# Interface mutations in a minibinder against an Echinostoma caproni protein

The target was a reverse transcriptase domain-containing protein from Echinostoma caproni, possibly a single domain of it. Its site centred on a hydrophobic surface formed by a helix, a loop and a strand, bordered by charged residues.

Target sequence: MNEQPAKLEVDGEPIFLKRRVIPSDQREGVLQALEKMKRVGVITRVTSITWATPIAIAIKSDGRTPRICGDYRLILNPRLRKSAATTMEPEDIIKAFHGSTCFSKIDLTDTYLQIPLAPACRQSTTINTPWGLYQYNFLPFGLHTSSGIFQAAIDEVIRGLDGVLAYHDVIVFGTTKAENDDRLLKLLERFAQKNVLIRASKYMFSSPEFEFLGFTMNAKGYRPDPSRFRPLTELE

Starting 83-residue minibinder: MTKDEAFDEIDKLIEKVLKSLEKSAEGSSPSSIYPVLKYKQNPVYQLLIALLKAKRNGGFSDEEIDKYIKKLQEIIPENFPFI

Here is the predicted structure of the unmutated complex.
Amino acid sequence: MNEQPAKLEVDGEPIFLKRRVIPSDQREGVLQALEKMKRVGVITRVTSITWATPIAIAIKSDGRTPRICGDYRLILNPRLRKSAATTMEPEDIIKAFHGSTCFSKIDLTDTYLQIPLAPACRQSTTINTPWGLYQYNFLPFGLHTSSGIFQAAIDEVIRGLDGVLAYHDVIVFGTTKAENDDRLLKLLERFAQKNVLIRASKYMFSSPEFEFLGFTMNAKGYRPDPSRFRPLTELE
Amino acid sequence: MTKDEAFDEIDKLIEKVLKSLEKSAEGSSPSSIYPVLKYKQNPVYQLLIALLKAKRNGGFSDEEIDKYIKKLQEIIPENFPFI
Repeated sequence: MNEQPAKLEVDGEPIFLKRRVIPSDQREGVLQALEKMKRVGVITRVTSITWATPIAIAIKSDGRTPRICGDYRLILNPRLRKSAATTMEPEDIIKAFHGSTCFSKIDLTDTYLQIPLAPACRQSTTINTPWGLYQYNFLPFGLHTSSGIFQAAIDEVIRGLDGVLAYHDVIVFGTTKAENDDRLLKLLERFAQKNVLIRASKYMFSSPEFEFLGFTMNAKGYRPDPSRFRPLTELE
Repeated sequence: MTKDEAFDEIDKLIEKVLKSLEKSAEGSSPSSIYPVLKYKQNPVYQLLIALLKAKRNGGFSDEEIDKYIKKLQEIIPENFPFI
């Protein structure tokens, strides 16, 4: 994404926390993920011992690929100045869809790492791993300000586009299928121009309904998404 | 643009997408957020744009174009770092 670097406003002194033990069955996968992020320039190895946050590991939906982020709840998040940025209220977003009969949705999940961090704030993101200290060059997951920063960047990309909203995902809406498709075309042209990264397998185009904030949305309004009603005990 | 010209453009873009997917399978382009990945044009975006333009301009039915769009989604790995 071709945007201005994000700035983190950090108050207080650096704290160095020691690294966590990684379960032996996860070590090789975590190392490969770190080396991949280093190779592509997401993180850089450092030797400074001012900031250090232990990592947290989650397994992606494929059941095998580790997702690595700093556990920023421990040090960095309490020291980050809270953003004054606001998002639209859900009810105002729902009102924007009024009269629409056709929708398209583009998934932006896991795309924070397309926003560069300003160099002066990168050291505060330093993670402590069994293989060394690394700092982020791009906006990491796990900061309480990350969603607001990303929202602001996407709002600027879509500025001036009719029938387009961003709230976690990007939603295109129209009163007809033809109107939705024309608006979707303009969005994709803007995303291509701005080099916006999306999840290529997770888009939905030109549908009479879509899932939003746990609701199914369509021309008649909204209702709770039936798939939200799972058994309390899903041990099977 | 004529239907034949749109079809030729779509075919060329499909070939570019398939080649890009082969490179990603090799792990030579591991991240879509990597700033050194310097595609002047993202081939998946360009294919989607060409398909939507063909749909808008006529000469193709909505069903033909929607079928191509769905097929593109099926061949792209779920976590492909490039659109």

The binder's second helix lay against target L184, L185, L188 and F191, while its third met target A200, Y203 and F205. Nothing was measured experimentally: all structures and binding effects were computed. Each design was made from, and compared with, the best so far, called the parent sequence. Mutations always refer to the binder.

## The second helix and its flanks

The first design, T2S/Y34R/I76A, replaced T2, which had no stable contact, Y34, which touched target V40, and I76, which touched target A200. Predicted binding was essentially unchanged. The binder sat differently and none of the new residues held a contact, suggesting that the old contacts were dispensable.

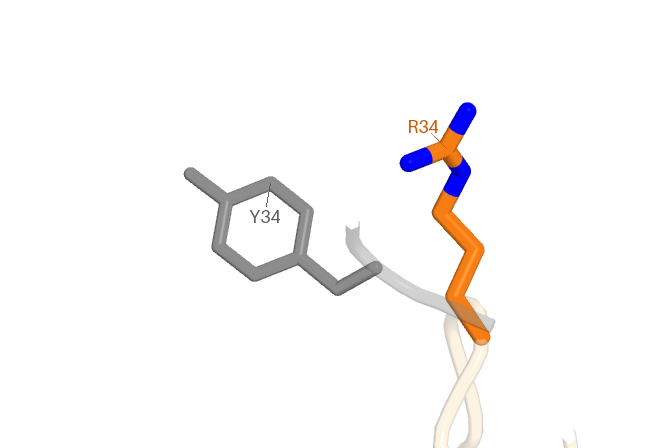
Y34R, with the old binder overlaid on the new pose; close-ups show old side chains gray, new ones orange and target residues blue, though none is near enough here. The close-ups each come from a single predicted structure, whose polar contacts are dashed; the description keeps to bonds found in a majority of the models.

Y34K/Y45F altered Y34 again, along with Y45, which lay among target L188, F191, A192, V196 and I198 and hydrogen-bonded to the V196 backbone. The design underperformed in silico. The binder shifted, K34 found no partner, and F45 lost L188 and the hydrogen bond. The missing hydroxyl was a plausible cause, though not isolated.

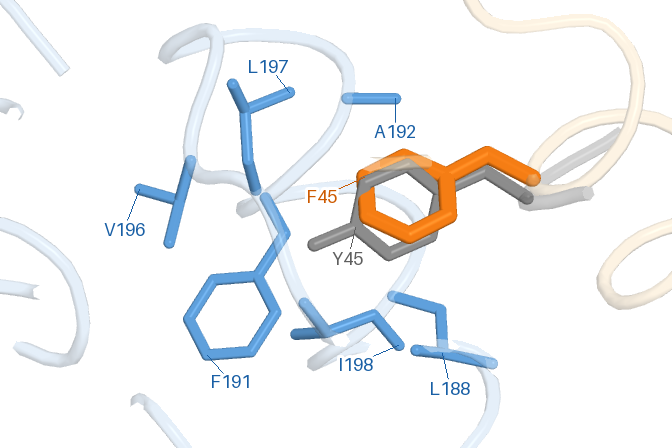
Y45F among target L188, F191, A192, V196 and I198.

In I33R/Q73V/E78F, the original residues had respectively touched target L113, hydrogen-bonded to the target Y203 backbone and paired with target K202. The result was a predicted loss. No reliable binding geometry emerged, perhaps because valine and phenylalanine could not reproduce the polar interactions.

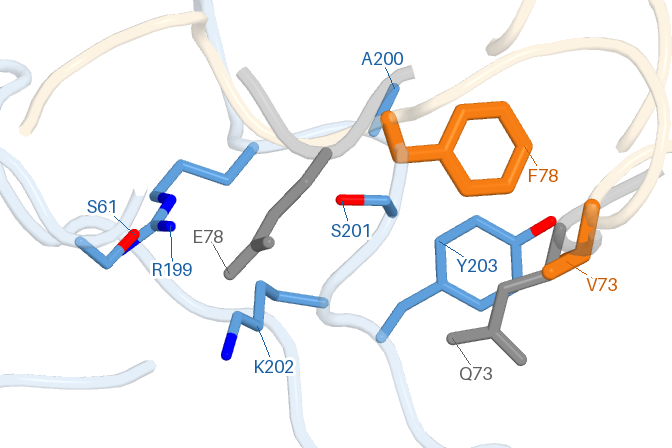
Q73V and E78F overlaid on the parent pose, near target S201, K202 and Y203.

Y34S/I49R changed the tyrosine beside target V40 and the isoleucine resting on target L185, L188 and E189. It was predicted to impair binding severely. The binder could not be placed with confidence; arginine may have been poorly accommodated against the leucines.

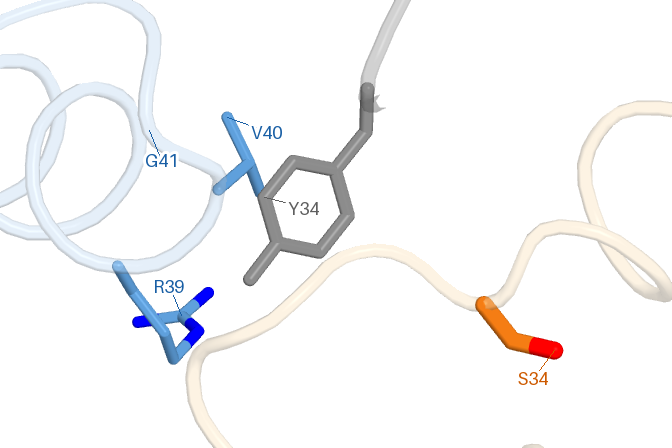
Y34S overlaid on the parent pose, near target R39, V40 and G41.

Y34W/I49V kept those same contact positions hydrophobic. A large predicted loss followed, again without a dependable pose. Valine may have underfilled the leucine surface, but the bulkier tryptophan could also have been responsible.

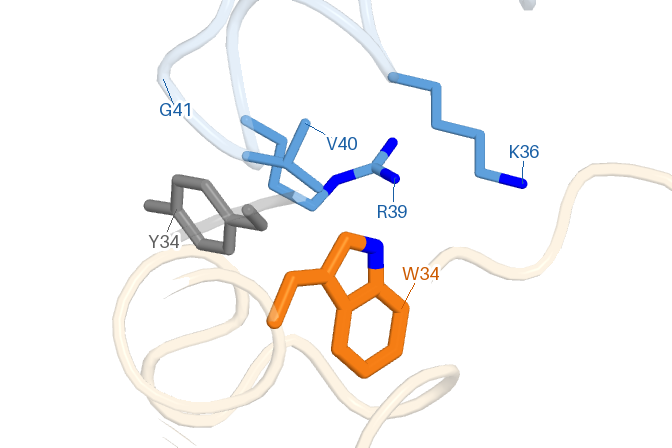
Y34W near target K36, R39 and V40.

Y45W/I49Y/E78K enlarged both residues flanking target L188 and reversed the charge paired with target K202. This design underperformed the parent sequence in silico. None of the new residues held a contact, and the shifted binder also lost packing through L48, L52 and K53. The larger rings probably did not fit.

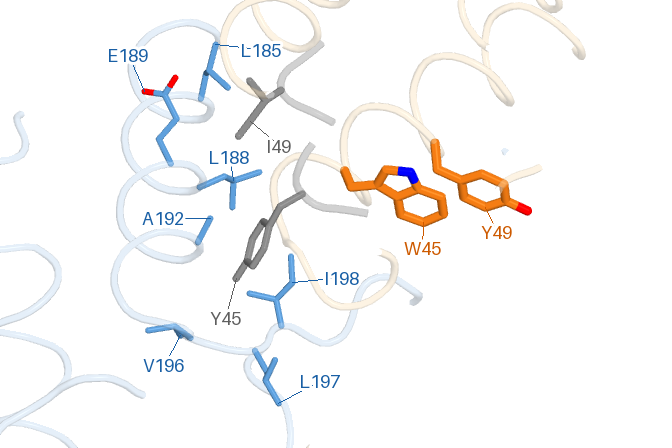
Y45W and I49Y with target L185, L188, E189 and V196.

I49K/R56F/I83V targeted I49 on the target's leucines, R56 in its salt bridge with target D182, and I83 against target I198 and A200. Predicted binding fell sharply, and the complex was poorly defined. Placing charge on a hydrophobic surface and removing a salt bridge may both have contributed.

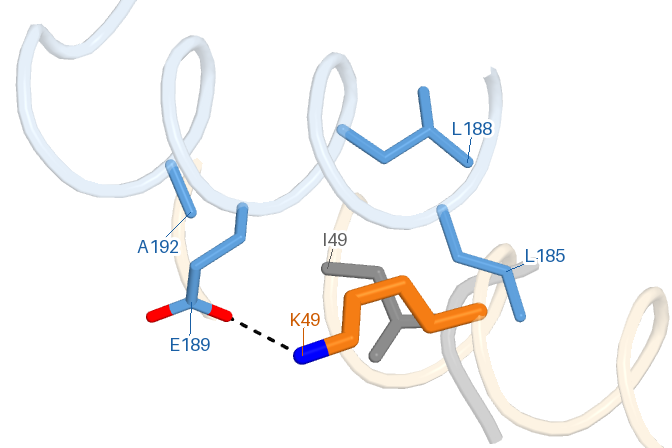
I49K facing target L185, L188, E189 and A192.

P30Y/Y34F/R56K combined a mutation at P30, which lacked a stable contact, with conservative changes opposite target V40 and D182. There was no clear predicted change. Y30 reached target K36, M37 and V40, F34 touched target V40 and V42, and K56 preserved the salt bridge. Extra packing at this edge apparently offered little.

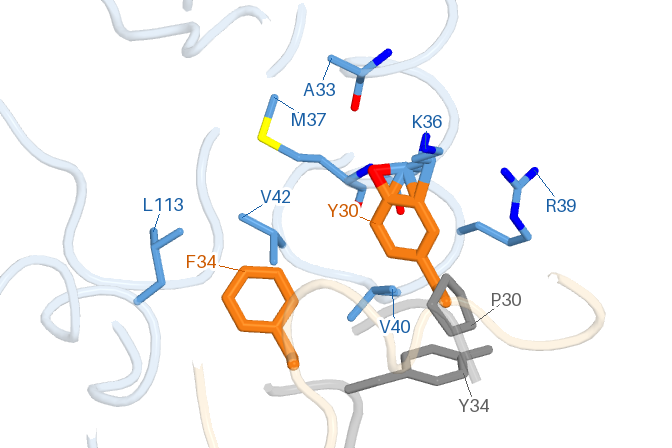
Y34F and P30Y near target K36, M37, V40 and V42, with the old binder overlaid on the new pose.

## The binder's tail and the target's loop and strand

L48V/F82Y shortened a leucine seated on target L188, Y203 and F205 and added a hydroxyl to a ring that grazed target A200. The predicted loss was large, leaving no trustworthy pose. Valine's shorter reach and lower helix propensity offered one explanation, although F82Y could not be excluded.

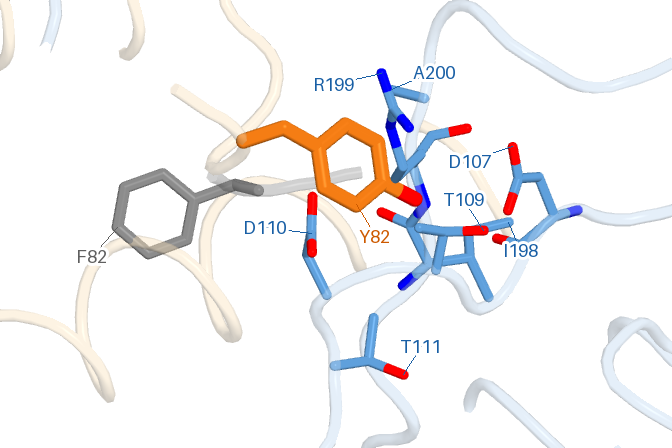
F82Y overlaid on the parent pose, near target D110, I198, R199 and A200.

Y34R/P77K/F82L replaced the tyrosine on target V40 and two residues that only brushed target S201 and A200, respectively. It outperformed the starting design in silico and became the parent sequence. K77 packed against S201, whereas R34 and L82 had no lasting partners. In the shifted pose, binder I83 lost its packing on A200, but Q41 met target L197 and I198 and hydrogen-bonded to the I198 backbone. Closer engagement of this loop may have explained the gain, which could not be assigned to one mutation.

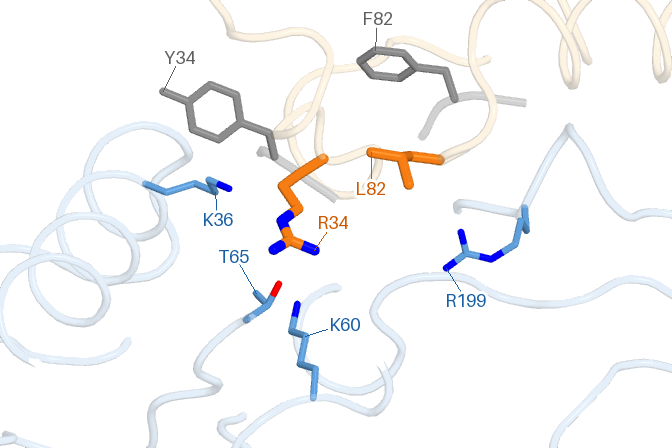
Y34R and F82L with target K36, K60, T65 and R199, the old binder overlaid on the new pose.

Next came N42M/I49D/I83F. N42 had lightly touched target A192, I49 still covered the target's leucines, and the I83 backbone hydrogen-bonded to target S201. The design underperformed badly in silico and gave no reliable pose. Aspartate would have removed hydrophobic packing while bringing negative charge near target E189.

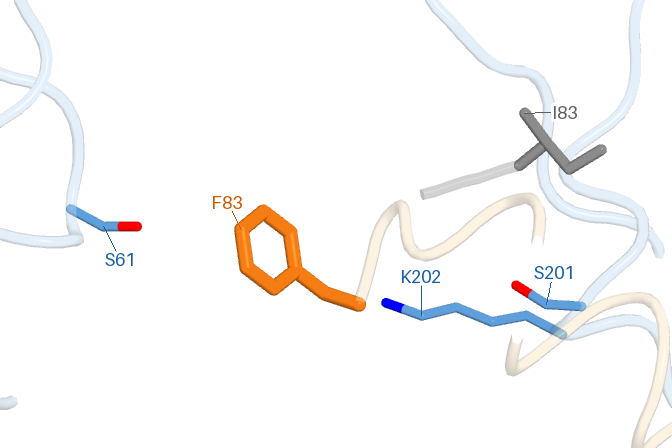
I83F overlaid on the parent pose, near target S61, S201 and K202.

Q41N/R56M shortened the glutamine bonded to target I198 and replaced the arginine paired with target D182. It was predicted to impair binding greatly. M56 lay against target D181, D182 and L185, but N41 disengaged, and the displaced binder lost salt bridges to target E189 and K177. Weakening polar anchors at both ends of the site may have let it slip.

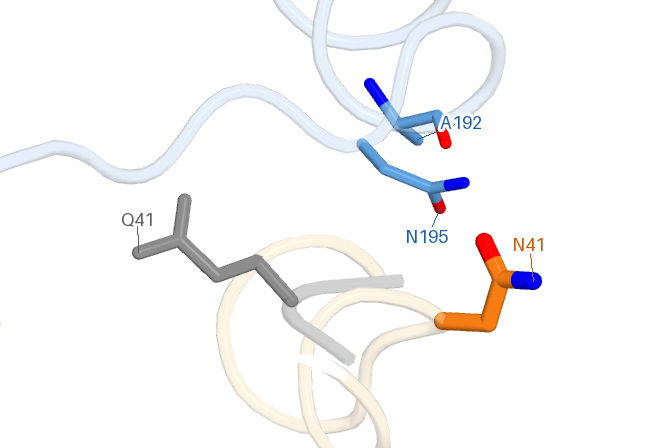
Q41N near target A192 and N195, with the old binder overlaid on the new pose.

On the third helix, I69V/Q73Y changed I69, which rested on target Y203 and F205, and Q73, which contacted target S201 through Y203 and bonded to the Y203 backbone. A large predicted loss resulted, with the binder's position unresolved. Reduced packing, or a bulky ring replacing the amide, could have accounted for it.

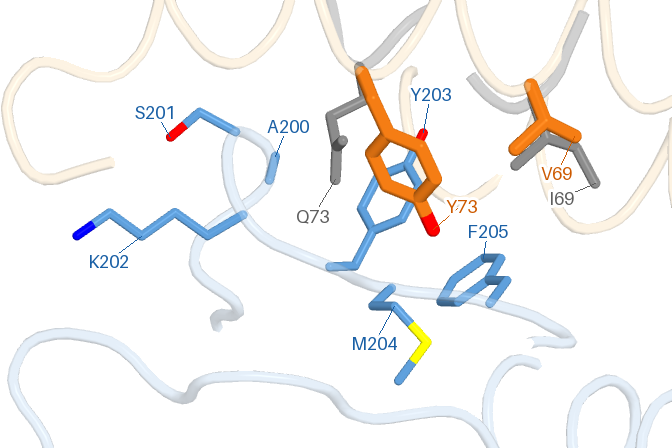
Q73Y and I69V overlaid on the parent pose, near target S201, K202, Y203 and F205.

N42M/I69L/F80D revisited I69 on the target's aromatic pair, together with N42 and F80, which skimmed target A192 and S201. This combination was predicted to improve binding and was carried forward. L69 retained the isoleucine's contacts, M42 remained marginal and D80 had no stable partner. Binder R34, L37 and L72 gained target F138, L197 and Y203, respectively, although binder D66 lost target K177 and Q73 lost target K202. The benefit may have come from this redistributed packing.

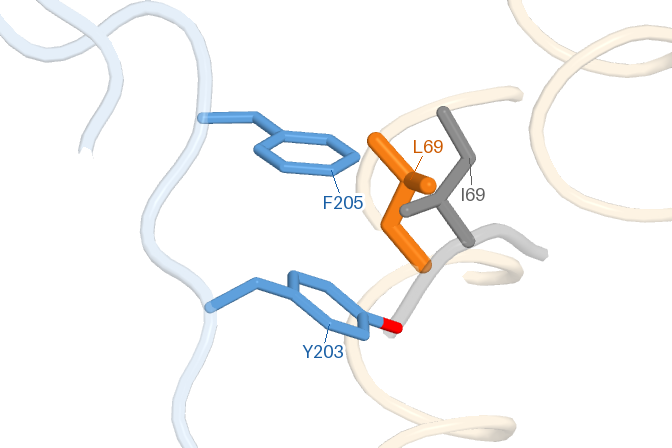
I69L against target Y203 and F205.

## The leucine surface and the periphery

I49L/K77M altered the residues lying on target L185, L188 and E189 and on target S201. The design matched the parent sequence in silico and was not retained. M77 still touched S201, suggesting that charge was unnecessary there. L49 lost L185 and binder Y45 lost L188, while binder R56 reached L185, perhaps compensating.

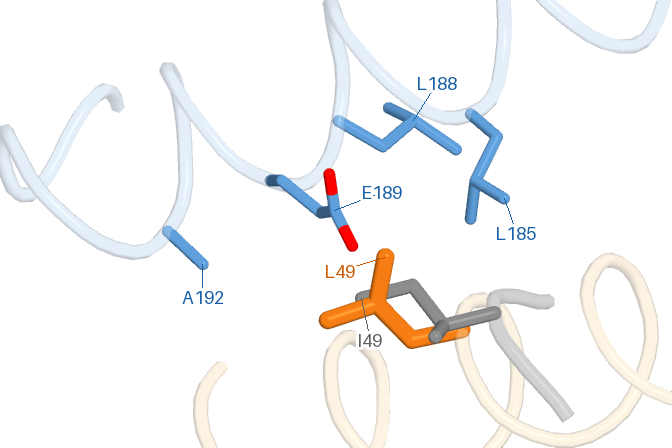
I49L facing target L185, L188, E189 and A192.

K38R/L52M replaced a lysine at the fringe of target N195 and a leucine on target L184 and L185. A predicted gain made this the parent sequence. M52 kept both contacts and extended to target D181, whereas R38 only grazed target N195 and L197. Methionine's flexible reach was a plausible reason, but the mutations were not tested separately.

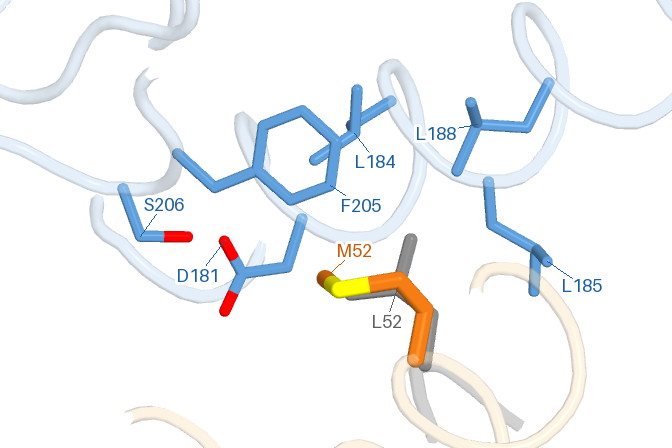
L52M beside target D181, L184, L185 and F205.

S24I/K40T involved two residues without persistent target contacts. Predicted binding stayed level, and the parent sequence was kept. Neither replacement engaged the target, consistent with that result, although some contacts elsewhere rearranged.

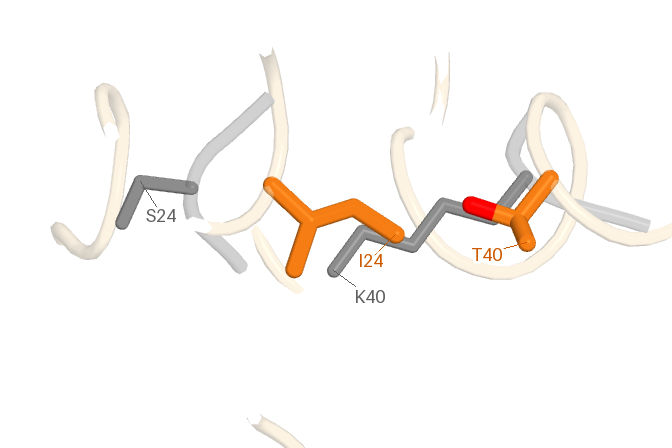
S24I and K40T, with no target residue near enough to draw.

D11E/Q41N lengthened a non-contacting residue in the first helix and shortened Q41, which touched target L197 and bonded to the target I198 backbone. The outcome was neutral in silico, and neither mutation was kept. E11 remained unengaged; N41 lost the hydrogen bond but retained L197, and binder M42 settled onto target A192. The bond therefore appeared dispensable here, so the earlier Q41N/R56M loss may have reflected R56M or the different parent sequence.

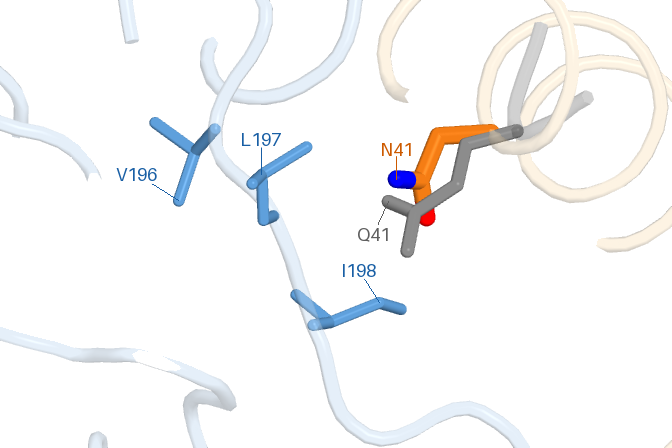
Q41N beside target V196, L197 and I198.

## The interface as a whole

The best design carried Y34R/K38R/N42M/L52M/I69L/P77K/F80D/F82L. It far outperformed the starting design in silico, and its interface was predicted with confidence.

Final sequence: MTKDEAFDEIDKLIEKVLKSLEKSAEGSSPSSIRPVLRYKQMPVYQLLIALMKAKRNGGFSDEEIDKYLKKLQEIIKENDPLI

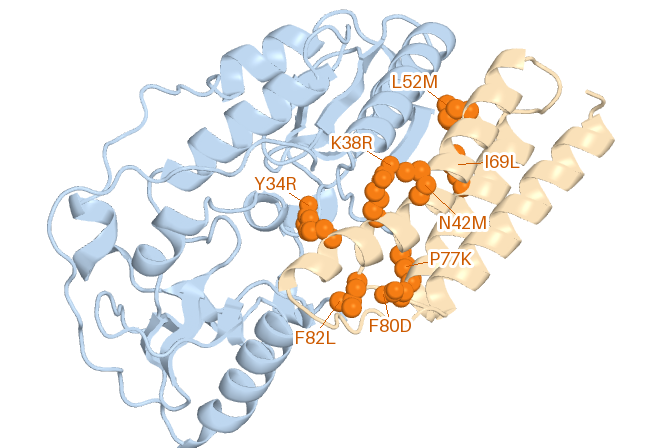
The final complex, with the target pale blue, the binder pale orange and side chains differing from the start as orange spheres.

The predictions favored a closely fitted hydrophobic face on the binder's second helix: tyrosine at 45, bonding to the target V196 backbone, leucine at 48, isoleucine or leucine at 49, and methionine at 52. On the third helix, they favored leucine at 69 against target Y203 and F205, and glutamine at 73 to bond with the target's loop backbone. Binder K53, K55 and D62 complemented the charged rim at target E189, D181 and K177. Binder position 34 accepted aromatic or basic residues in some combinations, and 77 accepted lysine or methionine.

Because mutations always came in groups, the substitutions to avoid remained inferences. Predicted losses accompanied charge or an aromatic ring at binder position 49, shortening to valine at 48, 49 or 69, replacement of Y45 or Q73, and removal of the positive charge at 56.